# Editing an antibody Fv against a cold-shock protein

The target, a cold-shock protein: MATGTVDFFNDTGGYGFIETEDADEDVFFHMEDVGGPDLEEGQEVEFEIEDAPKGPRAKNLKRLE

The starting antibody Fv: VH: EVQLVQSGAEVKKPGSSVKVSCKASGGSIGFYIISWVRQAPGQGLEWMGAILFIIEAPNYAQKFQGRVTITADESTSTAYMELSSLRSEDTAVYYCARAVGRSLYIEYWGQGTLVTVSS VL: NFMLTQPHSVSESPGKTVTISCTRSSGSDGLKYLQWYQQRPGSAPTTVIYEGDKRPSGVPDRFSGSIDSSSNSASLTISGLKTEDEADYYCQSREENTDYMVFGGGTKLTVL

Predicted structure:
Amino acid sequence: MATGTVDFFNDTGGYGFIETEDADEDVFFHMEDVGGPDLEEGQEVEFEIEDAPKGPRAKNLKRLE
Amino acid sequence: EVQLVQSGAEVKKPGSSVKVSCKASGGSIGFYIISWVRQAPGQGLEWMGAILFIIEAPNYAQKFQGRVTITADESTSTAYMELSSLRSEDTAVYYCARAVGRSLYIEYWGQGTLVTVSS
Amino acid sequence: NFMLTQPHSVSESPGKTVTISCTRSSGSDGLKYLQWYQQRPGSAPTTVIYEGDKRPSGVPDRFSGSIDSSSNSASLTISGLKTEDEADYYCQSREENTDYMVFGGGTKLTVL
């Protein structure tokens, strides 16, 4: 279980990137993997990191507080 | 080192379309956000739209909505911008650019592609 | 949607200081995400300031950026002007939660 901050979010495109100390690079997320209500940039989140050929991806992403 | 290499200059007739390519190399390109920016002679920079390579879900500036199509082919590391129904005022240098960070500042610019629309 | 307005031209003598303004037409959220680009004739632009006041590696510290929320504007300041600084300068920003970019109209800097 990792934590981080939504550093960039594209609401129209349905994706974003999480800045986290739990990975060497920003972690990609897609809105399909977000549990719960709306996200916005600056939101703190918890998630699972899935290593993929193209780079780390977030799964089971949830807002913190 | 990341490089963005664009296709060569083109001369087009009014009413036709142009498709400019932008090949990314030298880095992990899967999560690149590629923006397209044009500059008419003696004029300023004008954002046209952007795409993330792996999602292929572009977003467009309102001015170009309906005339521009931005696509990406991750397997060839190449983004494309197609502008249809060309007019003489579409004569410009077209840049692809890699936008990064929370501000989407442009880290790398392609060399530019001159598109000339004339009869 | 918003617009970024810049003066069309500014000029100043070598060794002096110039400031180029960039005013946002509505809202202020994009000012903290504001970049400045330098473009010399015949070349692609290059970044001189990002995120309001940060310099990329290799950009001299005589280039600085600032934000003034009270006037809804940003500024690029170039001190110790050199003839090589003669170029066009563009501000650019984005809206939060989108990938939309907006460029200012550009400012031609002349170093006399």

The site centred on an aromatic strand surface formed by the target's Phe8, Tyr15, Phe17 and Phe28, with charged loop residues such as Glu41 and Lys54 around it. The heavy chain covered most of these rings, while light-chain CDR-L3 ran alongside target residues 8 to 11. Numbering is sequential along each chain.

Every structure here, and every gain or loss in affinity, was computed rather than measured.

## Round 1: heavy-chain Gly101Ser + Leu104Asp + light-chain Glu96Gly

Predicted affinity fell sharply, and the complex could not be modelled reliably. Heavy-chain Leu104 had rested against target Phe8, where a charged aspartate was plausibly a poor substitute, though its effect could not be separated from the other edits.

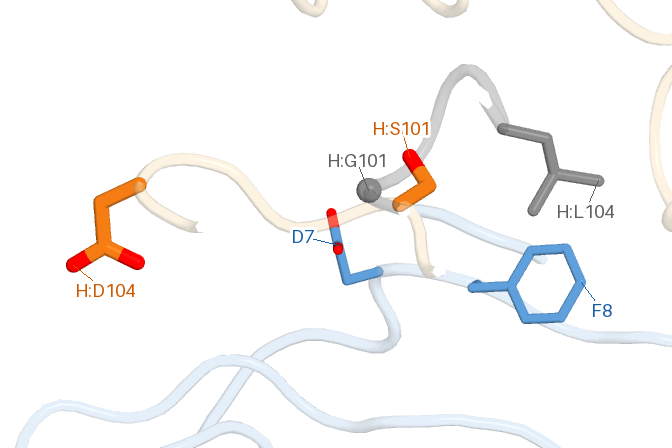
Heavy-chain Gly101Ser + Leu104Asp near target Asp7 and Phe8, with old side chains gray, new ones orange and target residues blue. Each close-up shows one of several predicted models, with close polar atoms joined by dashes; only those that persist from model to model count as bonds in the text.

## Round 2: heavy-chain Arg102His + Leu104Phe + light-chain Asn97Met

The predicted effect was negative, with no dependable binding geometry. Light-chain Asn97 had hydrogen-bonded to target Asp11 and Glu41, partly through a side-chain amide that methionine lacks. The heavy-chain edits also changed residues touching target Asp7 and Phe8.

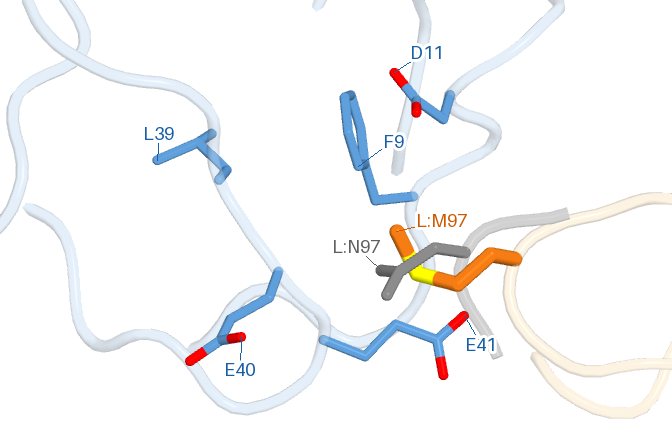
Light-chain Asn97Met near target Phe9, Asp11 and Glu41.

## Round 3: heavy-chain Phe31Met + Gly101Tyr + light-chain Thr98Ile

This set was predicted to be deleterious. Heavy-chain Tyr101 reached target Phe8, Phe17 and Asp26, but Met31 gave up contact with target Lys54 and Gly55. Light-chain position 98 lost its backbone hydrogen bond to target Phe9, and heavy-chain Glu74 its salt bridge to target Lys54. These losses may have outweighed the new packing.

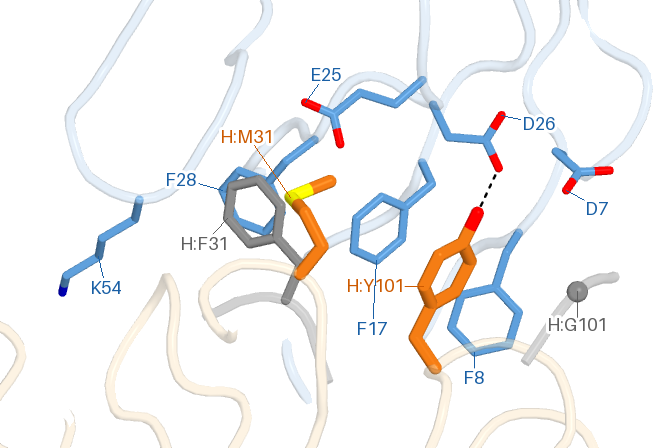
Heavy-chain Phe31Met + Gly101Tyr among target Phe8, Phe17, Asp26 and Phe28.

## Round 4: light-chain Arg94Leu + Glu96Arg + Asn97Gln

Predicted affinity fell steeply, and the antibody's placement became uncertain. Replacing light-chain Glu96 removed a negative charge near target Glu41, but the same set removed Arg94, that glutamate's salt-bridge partner, and lengthened the hydrogen-bonding side chain at position 97.

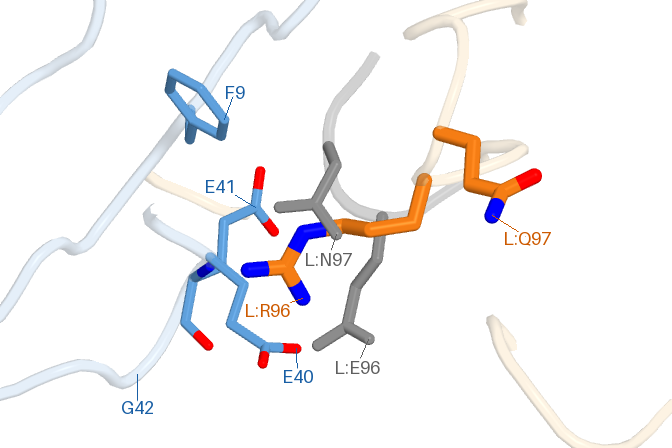
Light-chain Glu96Arg + Asn97Gln, superimposed on the earlier pose, near target Glu40 and Glu41.

## Round 5: heavy-chain Gly30Ala + Ile54Leu + Gly101Lys

Predicted affinity rose, and this variant replaced the start as the working design. Heavy-chain Gly101 had only grazed target Phe8; lysine lay against Phe8 and Phe17 and formed a salt bridge with target Asp26. A hydrocarbon stem with a positive tip suits a place where rings adjoin an acid. Heavy-chain Ala30 may also have helped by reaching target Lys54, while Leu54 kept the isoleucine's contacts.

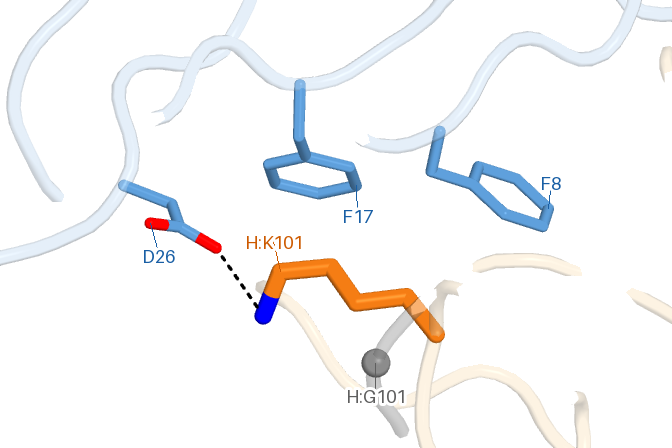
Heavy-chain Gly101Lys with target Phe8, Phe17 and Asp26.

## Round 6: heavy-chain Phe31Gly + Leu104Pro + light-chain Thr98Ser

The predicted effect was strongly negative. Heavy-chain Phe31 had covered target Phe17, Phe28 and Gly55, whereas glycine scarcely reached Phe17. The proline still met target Phe8 and the serine kept the backbone bond to Phe9, making the missing ring the likeliest cause.

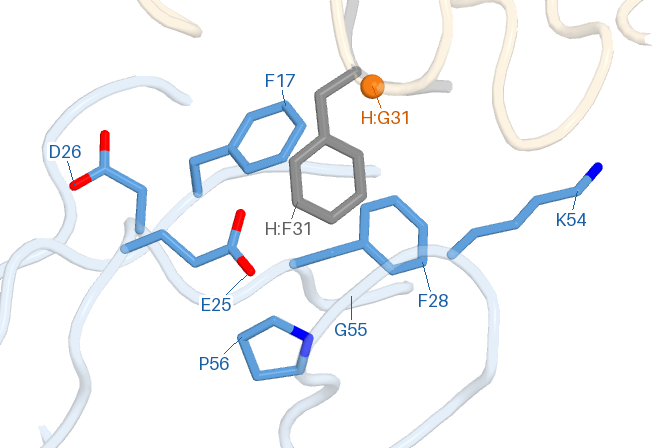
Heavy-chain Phe31Gly beside target Phe17, Phe28 and Gly55.

## Round 7: heavy-chain Lys101Leu + light-chain Arg94Tyr + Asp99Asn

A large fall in predicted affinity followed, and no trustworthy structure emerged. The edits removed the positive partners of target Asp26 and Glu41 and altered the hydrogen-bond partner of Asn10. Losing salt bridges on both chains was probably costly.

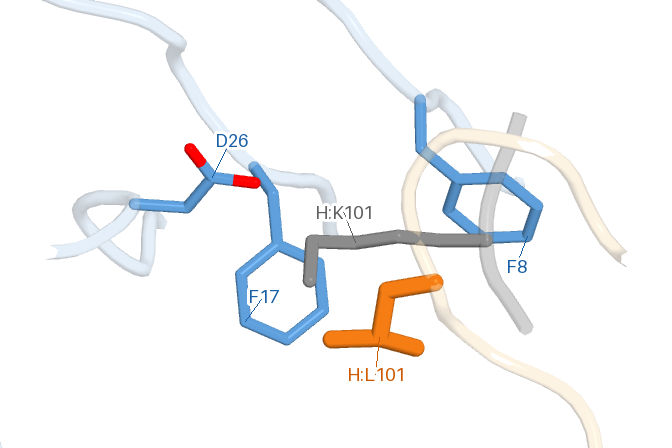
Heavy-chain Lys101Leu, overlaid on the earlier pose, with target Phe8, Phe17 and Asp26.

## Round 8: heavy-chain Ala30Asp + Phe31Ile + light-chain Asn97Asp

Predicted affinity fell. Heavy-chain Asp30 hardly met target Lys54, and Ile31 retained only the contact with target Phe17. Light-chain Asp97 lost the asparagine's hydrogen bonds with target Glu41 and set a like charge beside it, suggesting repulsion on top of thinner packing.

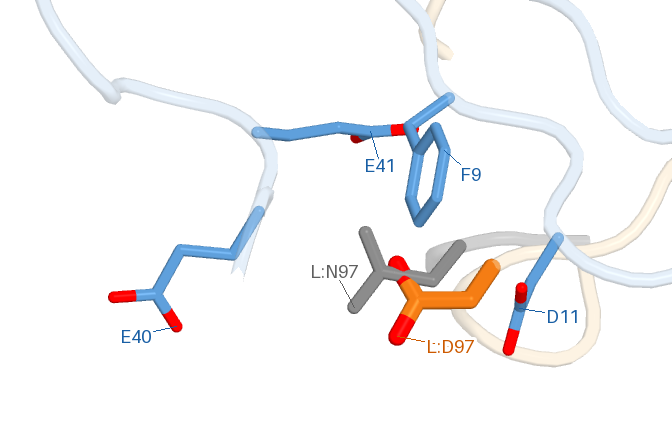
Light-chain Asn97Asp near target Asp11, Glu40 and Glu41.

## Round 9: heavy-chain Leu54Ile + light-chain Asn97Asp + Asp99Arg

These edits were predicted to be strongly deleterious, leaving the new contacts unresolved. Heavy-chain position 54 merely reverted. Light-chain Asp97 may again have repelled target Glu41, and Arg99 may have been too bulky beside target Asn10.

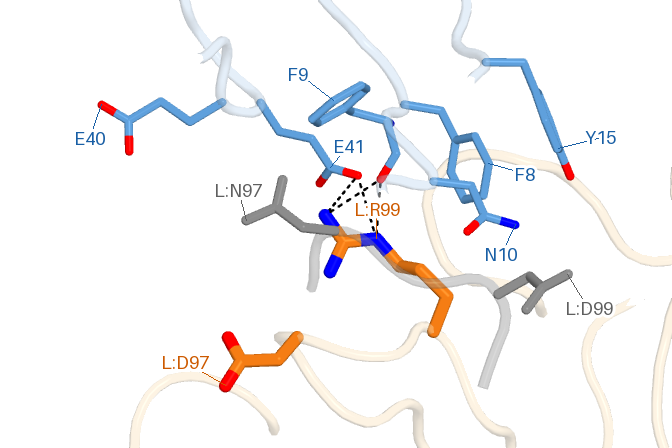
Light-chain Asn97Asp + Asp99Arg near target Asn10, Tyr15 and Glu41.

## Round 10: heavy-chain Leu52Phe + light-chain Glu96Trp + Asn97Tyr

Predicted affinity fell far below that of the working design. Heavy-chain Phe52 added contact with target Phe17, and both new light-chain rings leaned on target Glu41. However, light-chain position 97 lost a hydrogen bond to that glutamate, and Thr98 lost its backbone bond to target Phe9. Extra packing apparently did not compensate.

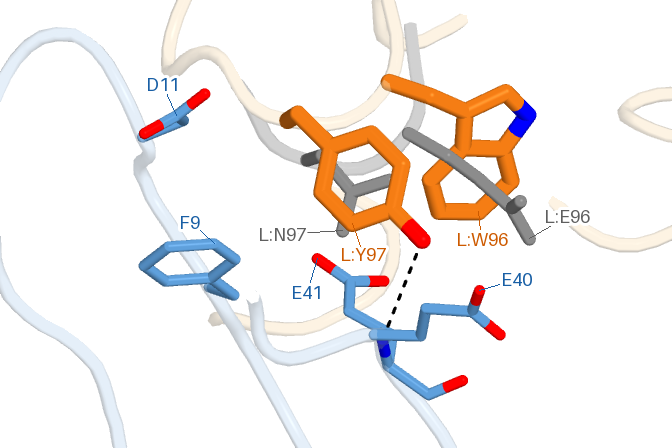
Light-chain Glu96Trp + Asn97Tyr beside target Phe9, Glu40 and Glu41.

## Round 11: light-chain Arg94Met + Asn97His + Thr98Ala

The predicted effect was large and negative, and the binding mode was unclear. All three original residues had hydrogen-bonded to the target's backbone. Methionine could supply neither the arginine's bond to target Phe9 nor its salt bridge to Glu41, a plausible part of the loss.

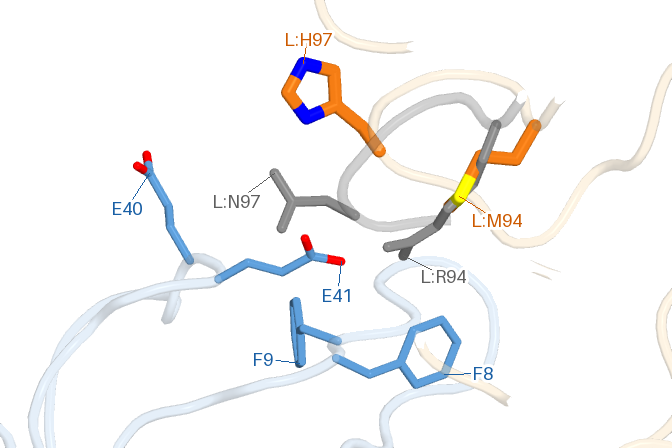
Light-chain Arg94Met + Asn97His near target Phe8, Phe9 and Glu41.

## Round 12: heavy-chain Phe31Asn + light-chain Glu96Arg + Asp99Val

This combination was predicted to be beneficial and became the working design. At light-chain position 96, a like charge near target Glu41 gave way to a salt bridge with Glu40 and a hydrogen bond to the Glu41 backbone. Light-chain Val99 traded a hydrogen bond to target Asn10 for added packing against Phe8. Heavy-chain Asn31 kept only the contact with target Phe17, so the gain probably came from the light chain. Unlike in round 4, Arg96 arrived with Arg94 and Asn97 intact.

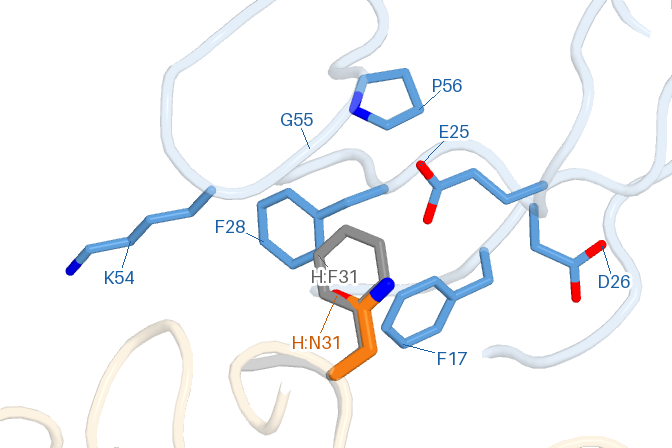
Heavy-chain Phe31Asn beside target Phe17, Phe28 and Gly55.

## Round 13: heavy-chain Arg102Ser + Leu104Pro + light-chain Thr98Ser

Predicted affinity rose, and all three edits entered the working design. Heavy-chain Arg102 had formed salt bridges with target Asp7 and Glu19; the small serine instead settled against Phe17 and Asp26. Heavy-chain Lys101 left that spot to pair with target Glu25, and light-chain Tyr33 gained a hydrogen bond to target Glu41.

Heavy-chain Pro104 and light-chain Ser98 preserved their predecessors' contacts, so a rearranged CDR-H3 may explain the gain. Both had also appeared in round 6, showing why an edit cannot be judged from one combination.

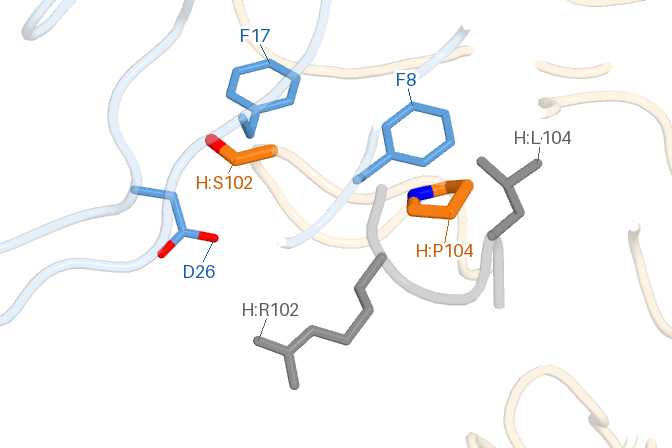
Heavy-chain Arg102Ser + Leu104Pro near target Phe8, Phe17 and Asp26, with the old binder superimposed on the new pose.

## Round 14: heavy-chain Ser28Gly + Val100Leu + light-chain Tyr33His

The predicted effect was negative. Light-chain Tyr33 had hydrogen-bonded to target Glu41, which the shorter histidine only brushed. Neither heavy-chain position touched the target consistently before or after, so the lost bond was the most visible explanation, though effects on loop shape remained possible.

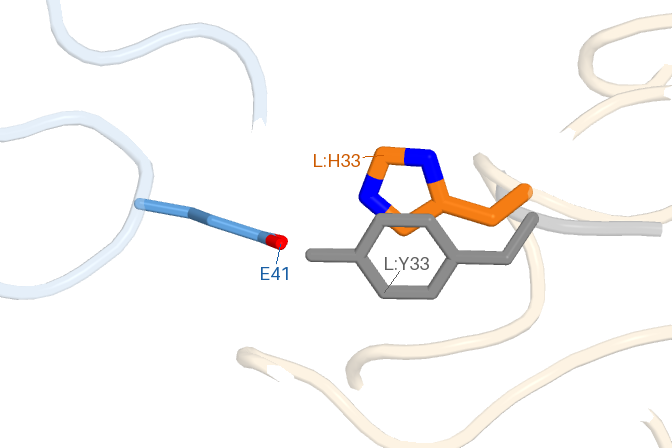
Light-chain Tyr33His beside target Glu41.

## Round 15: heavy-chain Asn59Pro + Pro104Ala + light-chain Val99Ile

Predicted affinity fell markedly, with no reliable model of the complex. Heavy-chain Asn59 had hydrogen-bonded to target Asn10 and Thr12, which proline's side chain cannot do. The other edits may have disturbed packing around target Phe8.

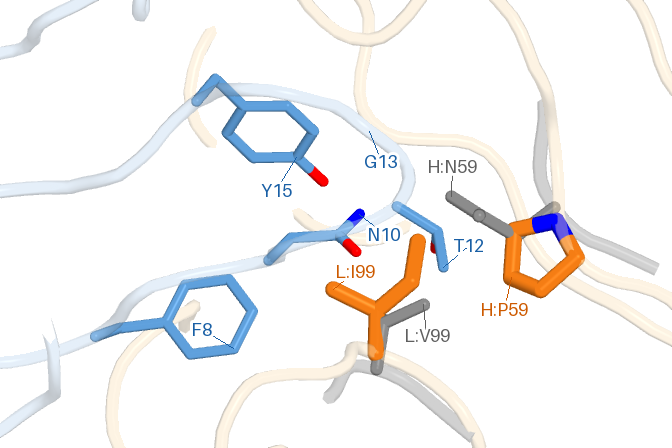
Heavy-chain Asn59Pro + light-chain Val99Ile, placed on the earlier pose, near target Phe8, Asn10 and Thr12.

## Round 16: heavy-chain Asn31Met + Ile55Phe + light-chain Ser98Ile

The set was predicted to be highly deleterious. Heavy-chain Met31 shifted from target Phe17 toward Phe28 and Lys54, while heavy-chain Phe55 left target Tyr15 and Phe28 for His30. As in round 3, light-chain Ile98 lacked the backbone bond to target Phe9. The larger side chains seemed to displace useful contacts.

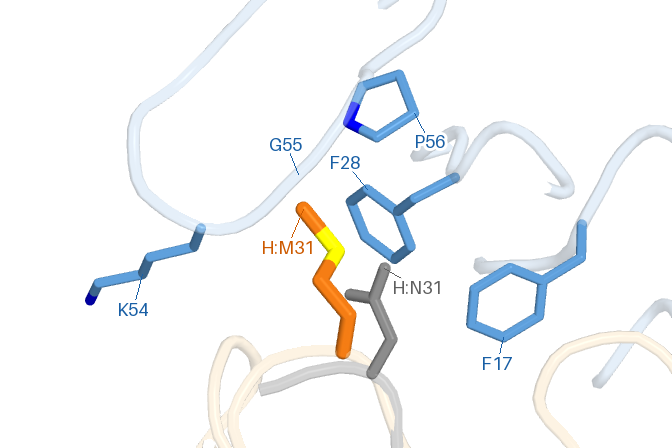
Heavy-chain Asn31Met among target Phe17, Phe28 and Lys54.

## Round 17: heavy-chain Leu52Phe + light-chain Arg94Asn + Val99Ile

Predicted affinity fell sharply. Heavy-chain Phe52 and light-chain Ile99 met the same target residues as their predecessors, but light-chain Asn94 lost both the packing against target Phe8 and the salt bridge to Glu41. This suggested that arginine's reach and charge mattered.

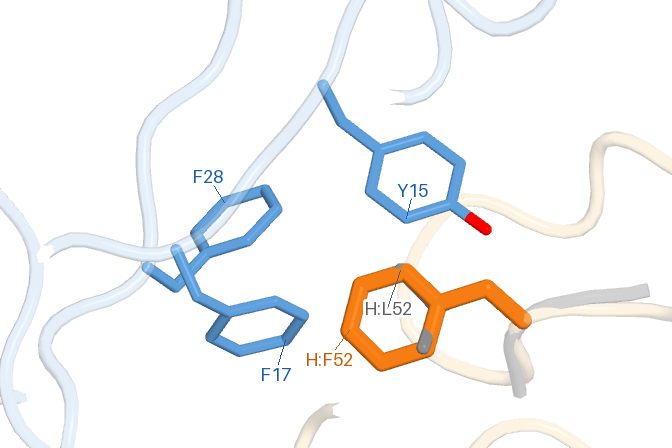
Heavy-chain Leu52Phe with target Tyr15, Phe17 and Phe28.

## Round 18: heavy-chain Pro104Ile + light-chain Ser98Trp + Val99Asp

The predicted effect was strongly negative, and the new contacts could not be established. Tryptophan may have crowded the backbone pairing with target Phe9, while the other edits replaced two compact residues resting on target Phe8.

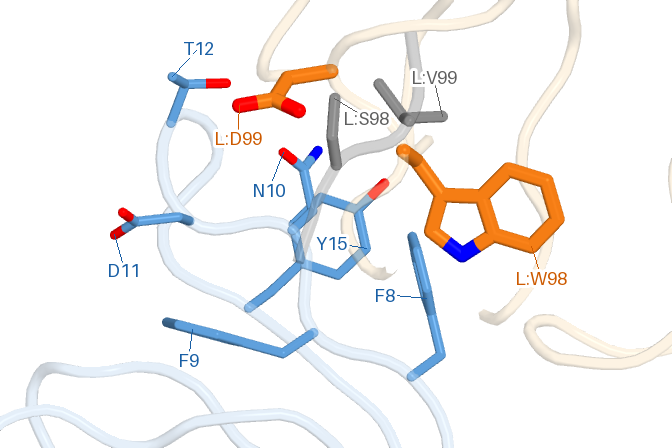
Light-chain Ser98Trp + Val99Asp, overlaid on the earlier pose, near target Phe8, Phe9 and Asn10.

## The final design

The working design from round 13 was the best overall: VH: EVQLVQSGAEVKKPGSSVKVSCKASGGSIANYIISWVRQAPGQGLEWMGAILFLIEAPNYAQKFQGRVTITADESTSTAYMELSSLRSEDTAVYYCARAVKSSPYIEYWGQGTLVTVSS VL: NFMLTQPHSVSESPGKTVTISCTRSSGSDGLKYLQWYQQRPGSAPTTVIYEGDKRPSGVPDRFSGSIDSSSNSASLTISGLKTEDEADYYCQSRERNSVYMVFGGGTKLTVL

It carried heavy-chain Gly30Ala + Phe31Asn + Ile54Leu + Gly101Lys + Arg102Ser + Leu104Pro and light-chain Glu96Arg + Thr98Ser + Asp99Val. Its predicted affinity was far above the start's, and its interface was modelled with confidence.

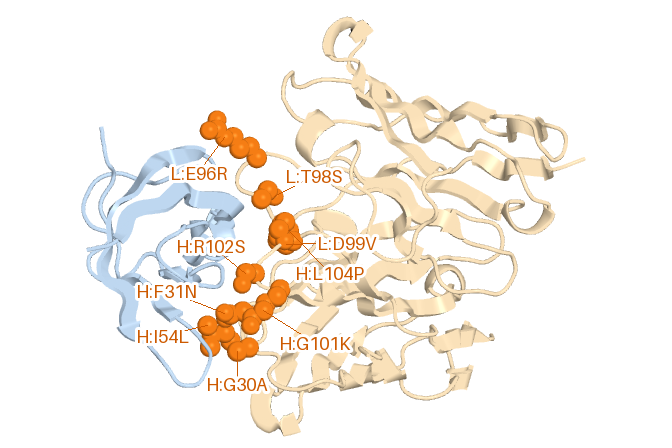
The whole final complex, with the target pale blue, the binder pale orange and side chains that differ from the start as orange spheres.

## What this target wants from a binder

Because edits came in groups, preferences at single positions remain inferences. Over the target's aromatic surface, the predictions favored moderately sized nonpolar side chains: heavy-chain Leu52, Leu54 and Ile55 around target Tyr15, Phe17 and Phe28, and heavy-chain Ile33 and Pro104 with light-chain Val99 around target Phe8. The small polar heavy-chain residues Asn31 and Ser102 fitted beside target Phe17.

At the rim, they favored complementary charge. Light-chain Arg94 and Arg96 paired with target Glu41 and Glu40, heavy-chain Lys101 with target Glu25 or Asp26, and heavy-chain Glu74 with target Lys54. They also favored keeping the hydrogen bonds of light-chain Tyr33 and Asn97 and heavy-chain Asn59, with serine or threonine at light-chain position 98 pairing with the target's backbone.

Every set that replaced light-chain Arg94 or Asn97 lowered predicted affinity. The predictions also argued against acids near target Glu41, glycine at heavy-chain position 31, and extra bulk at heavy-chain positions 52 and 55 or light-chain positions 97 and 98.